Client: A proline in one of the target's loops lies against a phenylalanine of my 93-residue minibinder. The target is an EF-hand superfamily calcium-binding protein, or possibly one domain of it, from Nonomuraea.

Target sequence: MLTALQERKLDRAFGHMDVDRSGDLELDDLIALGVRVLAAFGVSPDSDLGHRLFGTYTDFWEVLLAKIDLDGDRKISREEYRLGMNTAFIEDPDGYERALRPAIQATLDVTDVNGNRMLDLEEFQRFQSAFGTSPEDAELAFRKIDTDGSGALSIEELVEAGRQFYLSEDPDLTGNWLFGPV

Starting binder: DPRARLLRLLVGEDDDDDERAYRRVKREFGLEGDDEEEDPELLEEFRALRREARRELRDLEKAPPAVLAYWFRRFLGFLFRLARRILERRRRR

The two are predicted to dock like this:
């Protein structure tokens, strides 16, 4: 059973992909998100990183579809997205490790253009722009996650923030702020 | 075939209006903005790509898998260039 906080976060995540506001998700919405992430960091879709990104997005999509009793049109409503995310990942840690965490990891690996495994605020804002997050909300998110005030976030910290955002019901976790206020 | 579905955005089911098709692609990929200027170089790139694709993909549902793969890569390459141009402009505003 999803809490109200979890529903709000999943609605936010649905909006990251349903940019044309059709009310339904298809695989091409995930492809579009991947294109925006790669473009934001100048990484070719025909690179090793690009191939991994689209591969993990496709795997994630197939796991999500498998948990929803579809009529075969391979489109997901917002309500079906909530159910699928809960069933496939929130209630199933093996599903998360197999299909959602790799997509989170692949996305964040694209952001590490200089190889140092850290994002400063500008890089974080660039990452967030691919998801439609304003620079102001991205700065709020950065400050919330950067609890030691170092001015940089590691890839590992951001993967954990992603886990908290997509899975957790705990309102006190900093990962709730990953894409700004919910 | 999900590649054929995506390529329908390029080829189109409607009239031959390249500018309308181009704006539809931008909207579907989250790249359309109310105050954004049209980039004439990208529009011409889209027109050329669309013209070629329409000639070779007359029936998307019957296209061989290798033809779909080729055009899918071509279209992804264009989408990447479009997204990069637009996101770079948004960053500088």
């Amino acid at each position: 059973m999803l809490t109200a906080l979890q529903e709000r976060k999943l609605d936010r995540a649905f909006g990251h992909m349903d940019v044309d506001r059709s009310g339904d998700l298809e695989l091409d919405d995930l492809i579009a998100l991947g294109v925006r992430v790669l473009a934001a960091f100048g990484v070719s879709p025909d690179s090793d990183l690009g191939h991994r990104l689209f591969g993990t997005y496709t795997d994630f999509w197939e796991v999500l579809l498998a948990k929803i009793d579809l009529d075969g049109d391979r489109k997901i409503s917002r309500e079906e997205y909530r159910l699928g995310m809960n069933t496939a990942f929130i209630e199933d840690p093996d599903g998360y490790e197999r299909a959602l965490r790799p997509a989170i990891q692949a996305t964040l690996d694209v952001t590490d253009v200089n190889g140092n495994r850290m994002l400063d605020l500008e890089e974080f804002q660039r990452f967030q722009s691919a998801f439609g997050t304003s620079p102001e909300d991205a700065e709020l998110a950065f400050r919330k996650i950067d609890t030691d005030g170092s001015g940089a976030l590691s890839i590992e910290e951001l993967v954990e923030a992603g886990r908290q955002f997509y899975l957790s019901e705990d309102p006190d976790l900093t990962g709730n702020w990953l894409f700004g206020p919910v | 075939d999900p590649r054929a579905r995506l390529l329908r955005l390029l080829v189109g089911e409607d009239d031959d209006d390249d500018e309308r098709a181009y704006r539809r692609v931008k909207r579907e990929f989250g790249l359309e903005g109310d105050d954004e200027e049209e980039d004439p170089e990208l529009l011409e790139e889209f027109r050329a790509l669309r013209r070629e694709a329409r000639r070779e993909l007359r029936d998307l549902e019957k296209a061989p898998p290798a033809v779909l793969a080729y055009w899918f890569r071509r279209f992804l390459g264009f989408l990447f260039r479009l997204a990069r141009r637009i996101l770079e402009r948004r960053r500088r505003r």

How do the two fit together?

Consultant: Every structure and effect on binding here comes from computation, and none from experiment. The proline is the target's Pro45. The binder's Phe80, on helix 4, covers it along with Leu38, Ala39, Gly42, Val43 and Ser44 of the target. From helix 2, the binder's Phe29 rests on the target's Ala32 and Val35. From helix 1, Pro2 and Leu6 meet the target's Leu27 and Asp28, respectively, and Arg5 forms a salt bridge with its Glu26.

Client: What does the mutation p.Arg73Tyr do in the binder's helix 4?

Consultant: It is predicted to strengthen binding greatly. The arginine has no consistent partner, whereas the tyrosine lies against the target's Pro45 and His51. Aromatic rings pack well on proline and histidine, which probably explains the gain. Elsewhere, the binder's Arg84 gains a hydrogen bond to the backbone of the target's Ala39, while the binder's Phe29 loses a backbone hydrogen bond to Arg36 and its Leu87 leaves Ala40. This variant becomes the working design.

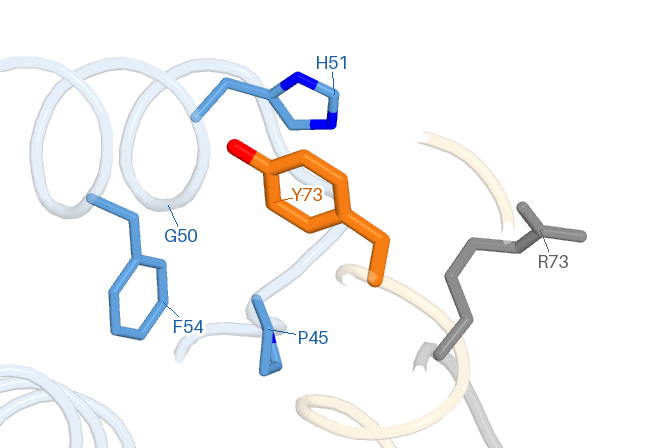
The site of p.Arg73Tyr with the target's Pro45, Gly50, His51 and Phe54, showing the old side chain in gray, the new in orange and target residues in blue. These views use one predicted model apiece and draw its polar contacts as dashes; the text goes by what most predictions agree on, which may be fewer bonds.

Client: And p.Lys62Glu, in a binder loop?

Consultant: Predicted binding is essentially unchanged. Neither lysine nor glutamate keeps in touch with the target, so the charge reversal seems too remote to matter. The working design keeps Lys62.

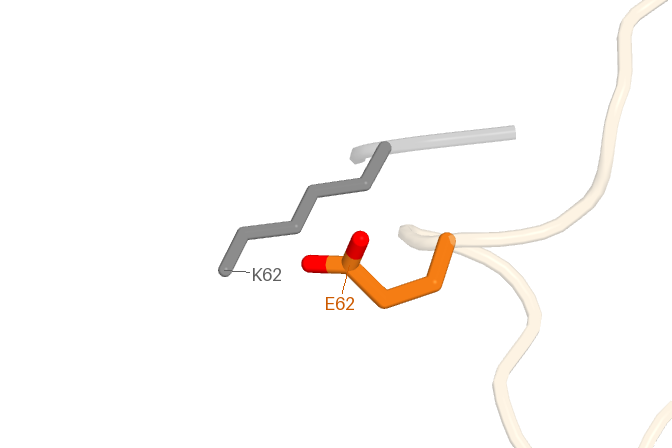
The site of p.Lys62Glu, with no target residue near enough to draw.

Client: What about p.Leu76Trp/p.Arg84Phe, both in helix 4?

Consultant: That variant ranks far worse and is set aside. In the working design, the binder's Leu76 sits against the target's Pro45 and Phe54, and its Arg84 both touches Ala39 and bonds to that residue's backbone. The variant cannot be placed reliably on the target. Tryptophan may be too bulky, and phenylalanine cannot donate the hydrogen bond, but the pair does not separate these possibilities.

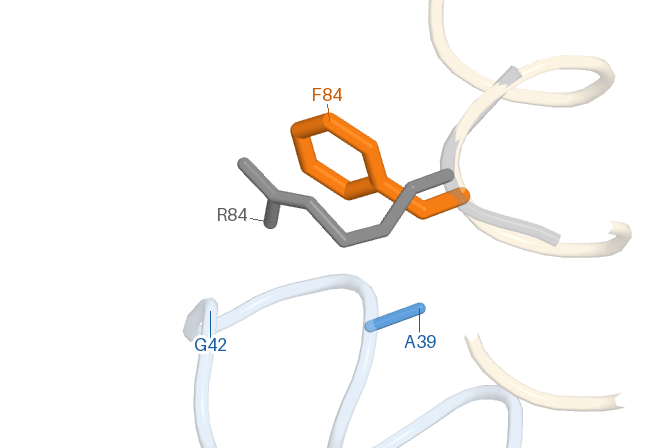
The p.Arg84Phe mutation, overlaid on the working design's pose, with the target's Ala39 and Gly42.

Client: How does p.Leu76Tyr fare?

Consultant: It is expected to hurt badly, so Leu76 stays. Again no dependable binding arrangement emerges, this time after a single mutation. The space by the target's Pro45 and Phe54 seems to fit a leucine but not a large, rigid ring, which would also be consistent with the tryptophan variant.

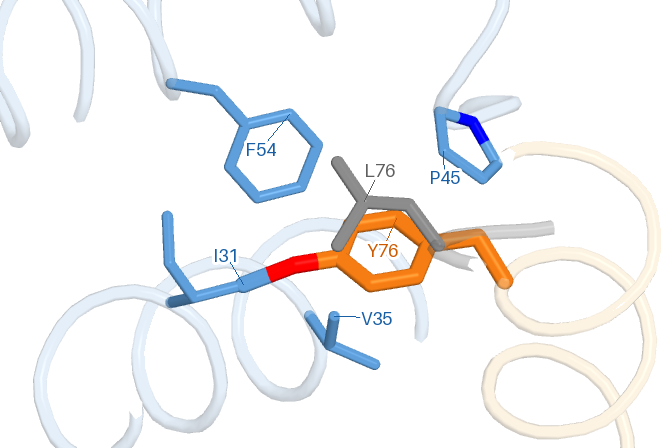
The site of p.Leu76Tyr with the target's Ile31, Val35, Pro45 and Phe54.

Client: What happens with p.Pro2Gly, at the start of helix 1?

Consultant: Predicted binding is sharply reduced, and the working design keeps its proline. That ring rests on the target's Leu27, which glycine hardly reaches. Farther away, the binder's Tyr73 loses the target's Pro45, although its Leu87 regains Ala40. Glycine removes both a nonpolar surface and a restraint on the backbone, so it may loosen the way the whole binder sits.

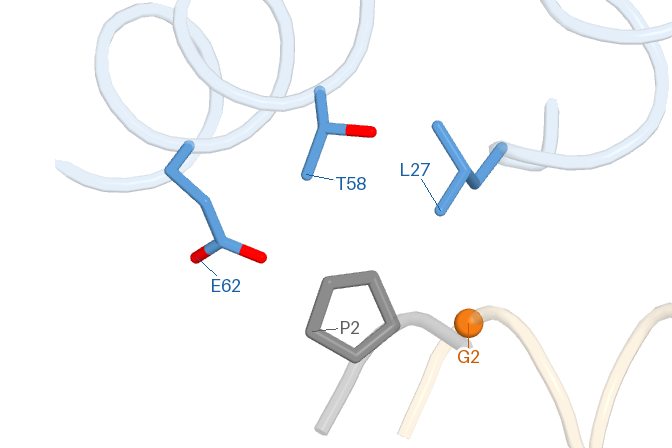
The site of p.Pro2Gly with the target's Leu27, Thr58 and Glu62.

Client: And p.Arg84Gln?

Consultant: It ranks about the same and is not carried forward. Glutamine still lies against the target's Ala39 but lacks arginine's hydrogen bond to the backbone there, while the binder's Leu87 picks up Ala40. The hydrogen bond therefore looks dispensable, at least with another long, flexible, polar side chain in place.

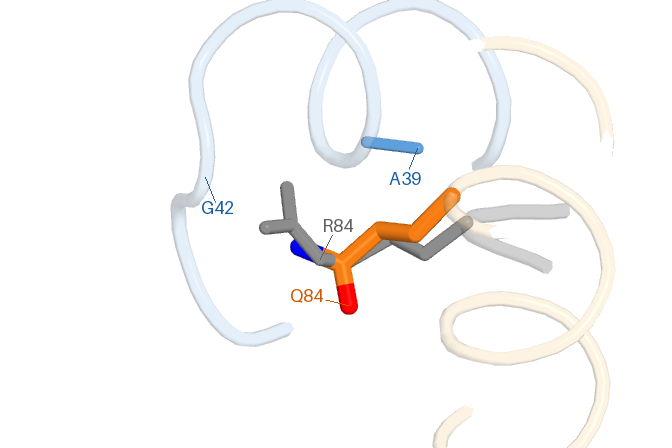
The site of p.Arg84Gln with the target's Ala39 and Gly42.

Client: What comes of p.Phe29Trp/p.Ala83Leu, in helices 2 and 4?

Consultant: Together they are predicted to weaken binding substantially, and neither is kept. The binder's Phe29 now sits on the target's Ile31 and Ala32, and tryptophan adds Val35. The binder's Ala83 only grazes the target's Val35 and Ala39, whereas leucine presses on both and on Arg36. The added contacts do not explain the loss. Two larger side chains may crowd the same target helix, but neither can be blamed individually.

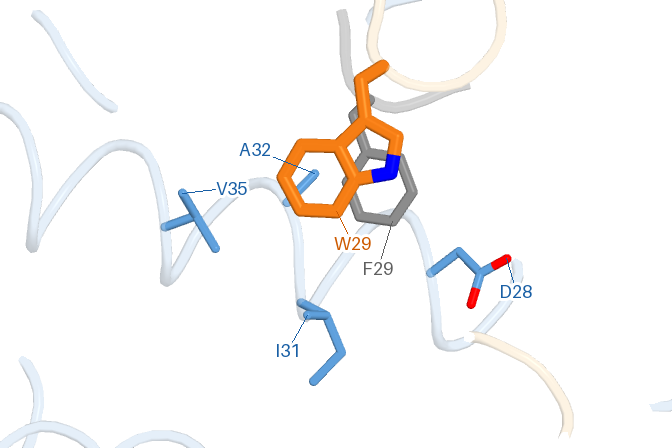
The p.Phe29Trp mutation with the target's Asp28, Ile31, Ala32 and Val35.

Client: What about p.Ala83Asp?

Consultant: This ranks far worse, with no trustworthy placement on the target, so Ala83 remains. Aspartate would put a charge beside the target's nonpolar Val35 and Ala39, where it would probably lose water without finding a good partner. Taken with the leucine variant, this tentatively suggests a position best left small and nonpolar.

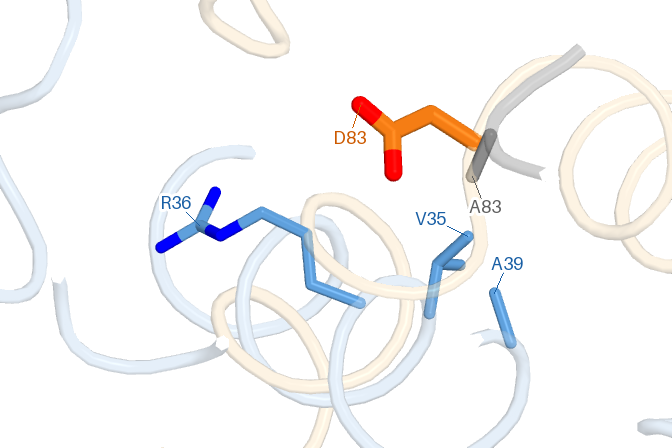
The p.Ala83Asp mutation, overlaid on the working design's pose, with the target's Val35, Arg36 and Ala39.

Client: How does p.Glu28Gln do, in helix 2?

Consultant: Predicted binding is improved. The binder's glutamate lies near the target's Asp20 and Asp29, negative against negative. Glutamine is similar in shape but neutral, and only brushes those residues and the target's Asp28. With so little contact, relief of repulsion is the likely reason. Gln28 joins Tyr73 in the working design.

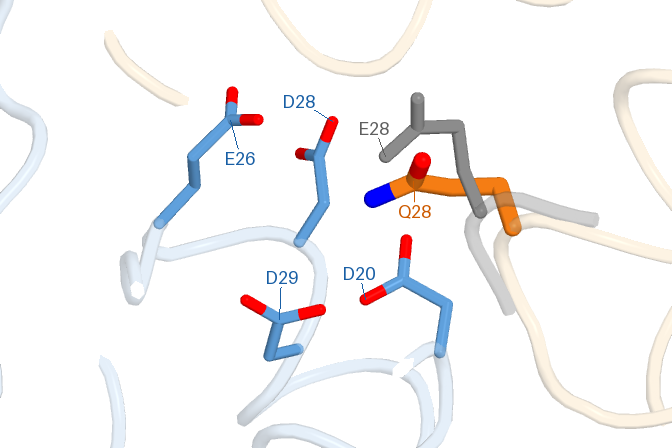
The site of p.Glu28Gln with the target's Asp20, Glu26, Asp28 and Asp29.

Client: And p.Leu6Phe/p.Gln28Arg?

Consultant: The pair leaves predicted binding about where it is, so it is not adopted. Arginine replaces glutamine's light touch with salt bridges to the target's Asp20, Glu26, Asp28 and Asp29. Phenylalanine, like the binder's Leu6, lies on the target's Asp28 and Ile31. The binder's Leu9 and Phe72 also settle onto the target's Asp28 and Phe54, respectively, while its Pro2 leaves Leu27. The contacts do not explain the lack of gain. Exposed salt bridges may be worth little in water, or the two mutations may offset each other.

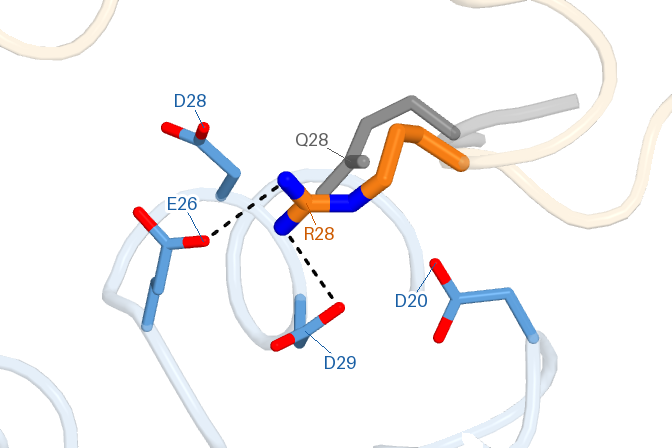
The p.Gln28Arg mutation with the target's Asp20, Glu26, Asp28 and Asp29.

Client: What is the effect of p.Leu6Arg/p.Phe72Ile, in helices 1 and 4?

Consultant: They are expected to hurt considerably, and both are dropped. The working design has Leu6 on the target's Asp28 and Ile31, with Phe72 just skimming its Ile31 and Phe54. The variant's position on the target is too uncertain to read new contacts. A charge may be unwelcome beside Ile31, or the missing ring may have supported the binder's own packing. Either mutation, or both, could be responsible.

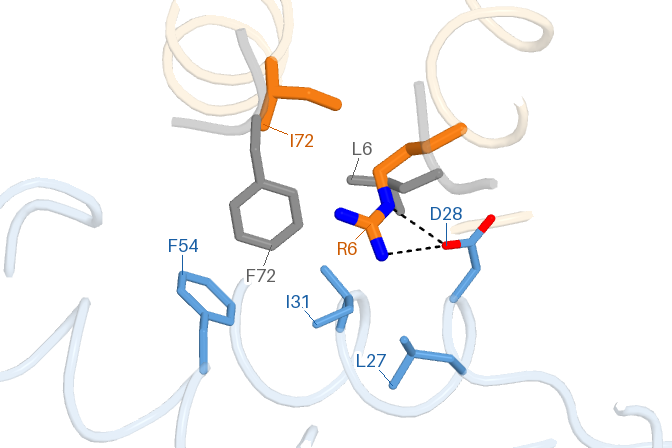
The sites of p.Leu6Arg/p.Phe72Ile with the target's Leu27, Asp28, Ile31 and Phe54.

Client: What about p.Arg84Val?

Consultant: Predicted binding is greatly reduced, so Arg84 stays. Arginine here touches the target's Ala39 and Gly42 and bonds to the Ala39 backbone, while valine keeps only the contact with Ala39. Glutamine also lacks the bond and is tolerated, so that loss alone is an unlikely cause. Valine is short, nonpolar and branched near the backbone, which may suit both the binder's helix and this edge of the site poorly.

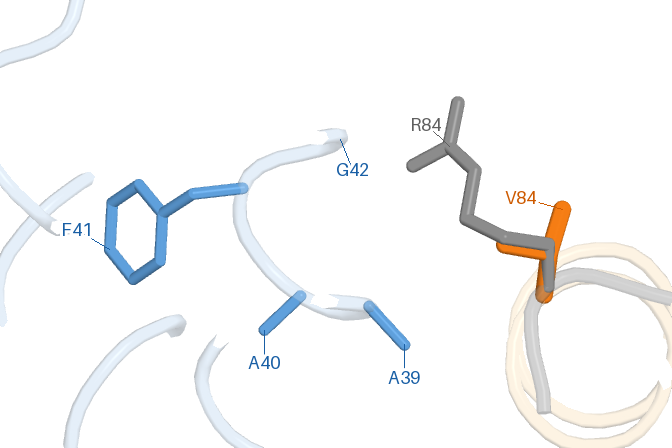
The site of p.Arg84Val with the target's Ala39, Ala40, Phe41 and Gly42.

Client: How does p.Phe29Met/p.Leu87Met fare, in helices 2 and 4?

Consultant: It is predicted to strengthen binding. At binder position 29, the contacts shift from the target's Ile31 and Ala32 to Ala32 and Val35, and the backbone hydrogen bond to Arg36 returns. At binder position 87, they shift from the target's Ala39 to Arg36 and Ala40. The binder's Arg27 also meets the target's Asp20, and its Tyr73 reaches Asp46. Flexible, unbranched methionines may follow this helical surface more closely, though the credit belongs to the pair. Both enter the working design.

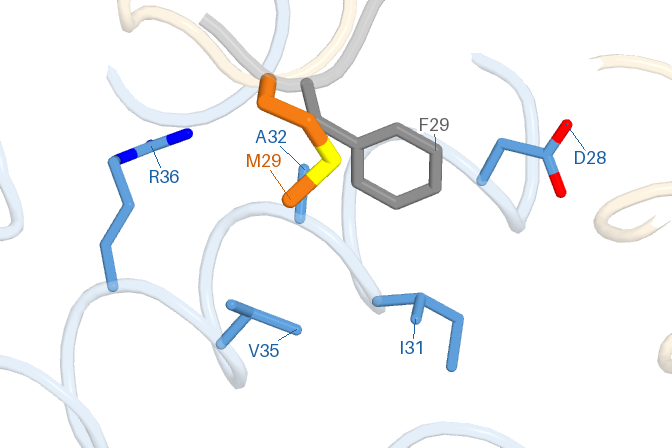
The p.Phe29Met mutation with the target's Asp28, Ile31, Ala32, Val35 and Arg36.

Client: And p.Leu6Ile?

Consultant: It ranks much the same, and Leu6 is retained. Isoleucine keeps the target's Asp28 and Ile31 and adds Leu27, while the binder's Pro2 moves from Leu27 to the target's Thr58. The binder's Met29 and Met87 gain the target's Ile31 and Ala39, respectively, but its Arg27 leaves Asp20, and its Gln28 loses a hydrogen bond that the working design makes to Asp29. These shifts apparently balance out. They also suggest that the binder's Pro2 offers more than its contact with Leu27.

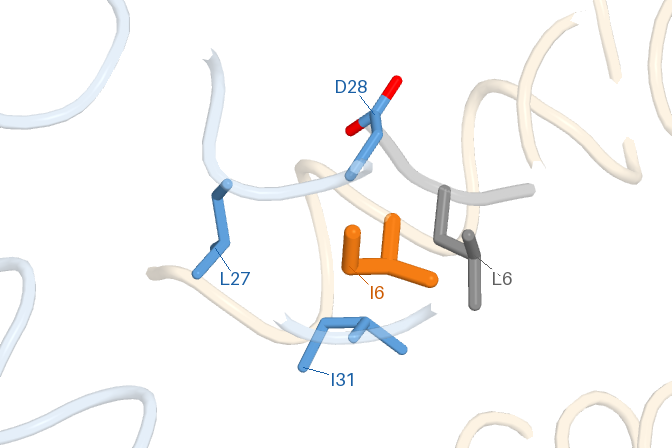
The site of p.Leu6Ile with the target's Leu27, Asp28 and Ile31.

Client: What does p.Arg84Tyr do?

Consultant: It is expected to hurt and is not kept. Tyrosine lies on the target's Ala39 without arginine's hydrogen bond to the backbone, and the binder's Phe80 loses touch with the target's Ser44. A stiff ring may disturb the neighboring packing in a way that flexible arginine and glutamine do not.

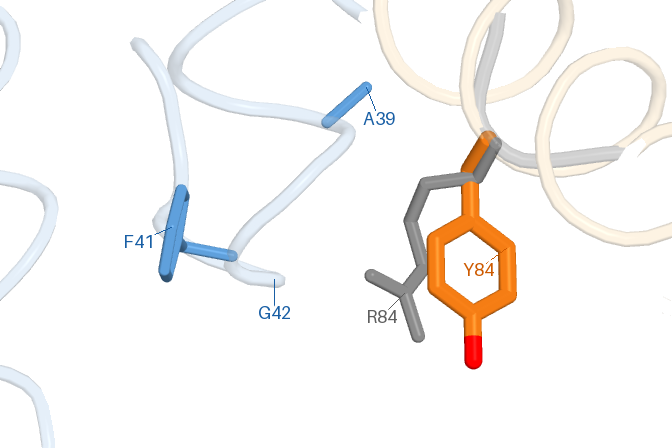
The site of p.Arg84Tyr with the target's Ala39, Phe41 and Gly42.

Client: Which design comes out best overall?

Consultant: The one carrying p.Glu28Gln/p.Phe29Met/p.Arg73Tyr/p.Leu87Met. It ranks far better than the start, and its interface is predicted with confidence.

Final binder: DPRARLLRLLVGEDDDDDERAYRRVKRQMGLEGDDEEEDPELLEEFRALRREARRELRDLEKAPPAVLAYWFYRFLGFLFRLARRIMERRRRR

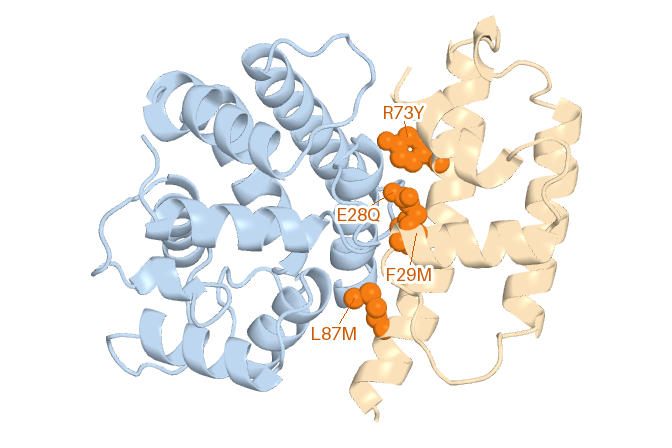
The whole final complex, with the target in pale blue, the binder in pale orange and side chains that differ from the start as orange spheres.

Client: So what does this target want from a binder?

Consultant: The predictions favor close packing around the target's Pro45, with Tyr73 reaching His51, Leu76 against Phe54 and Phe80 along the loop. Phe80 is never varied, so its importance is inferred from contacts alone. Along the target helix from Ala32 to Ala40, they favor methionines together at binder positions 29 and 87, a small alanine at 83, and a long, flexible, polar residue at 84. Near the target's acidic patch, neutral glutamine at binder position 28 is preferred to glutamate, while arginine shows no advantage in the one pair that includes it. Helix 1 does well with proline at 2 and leucine or isoleucine at 6.

The predictions argue against glycine at binder position 2, a large ring at 76, aspartate at 83, valine or tyrosine at 84, and enlarging 29 and 83 together. On this surface, extra contacts alone do not ensure better predicted binding.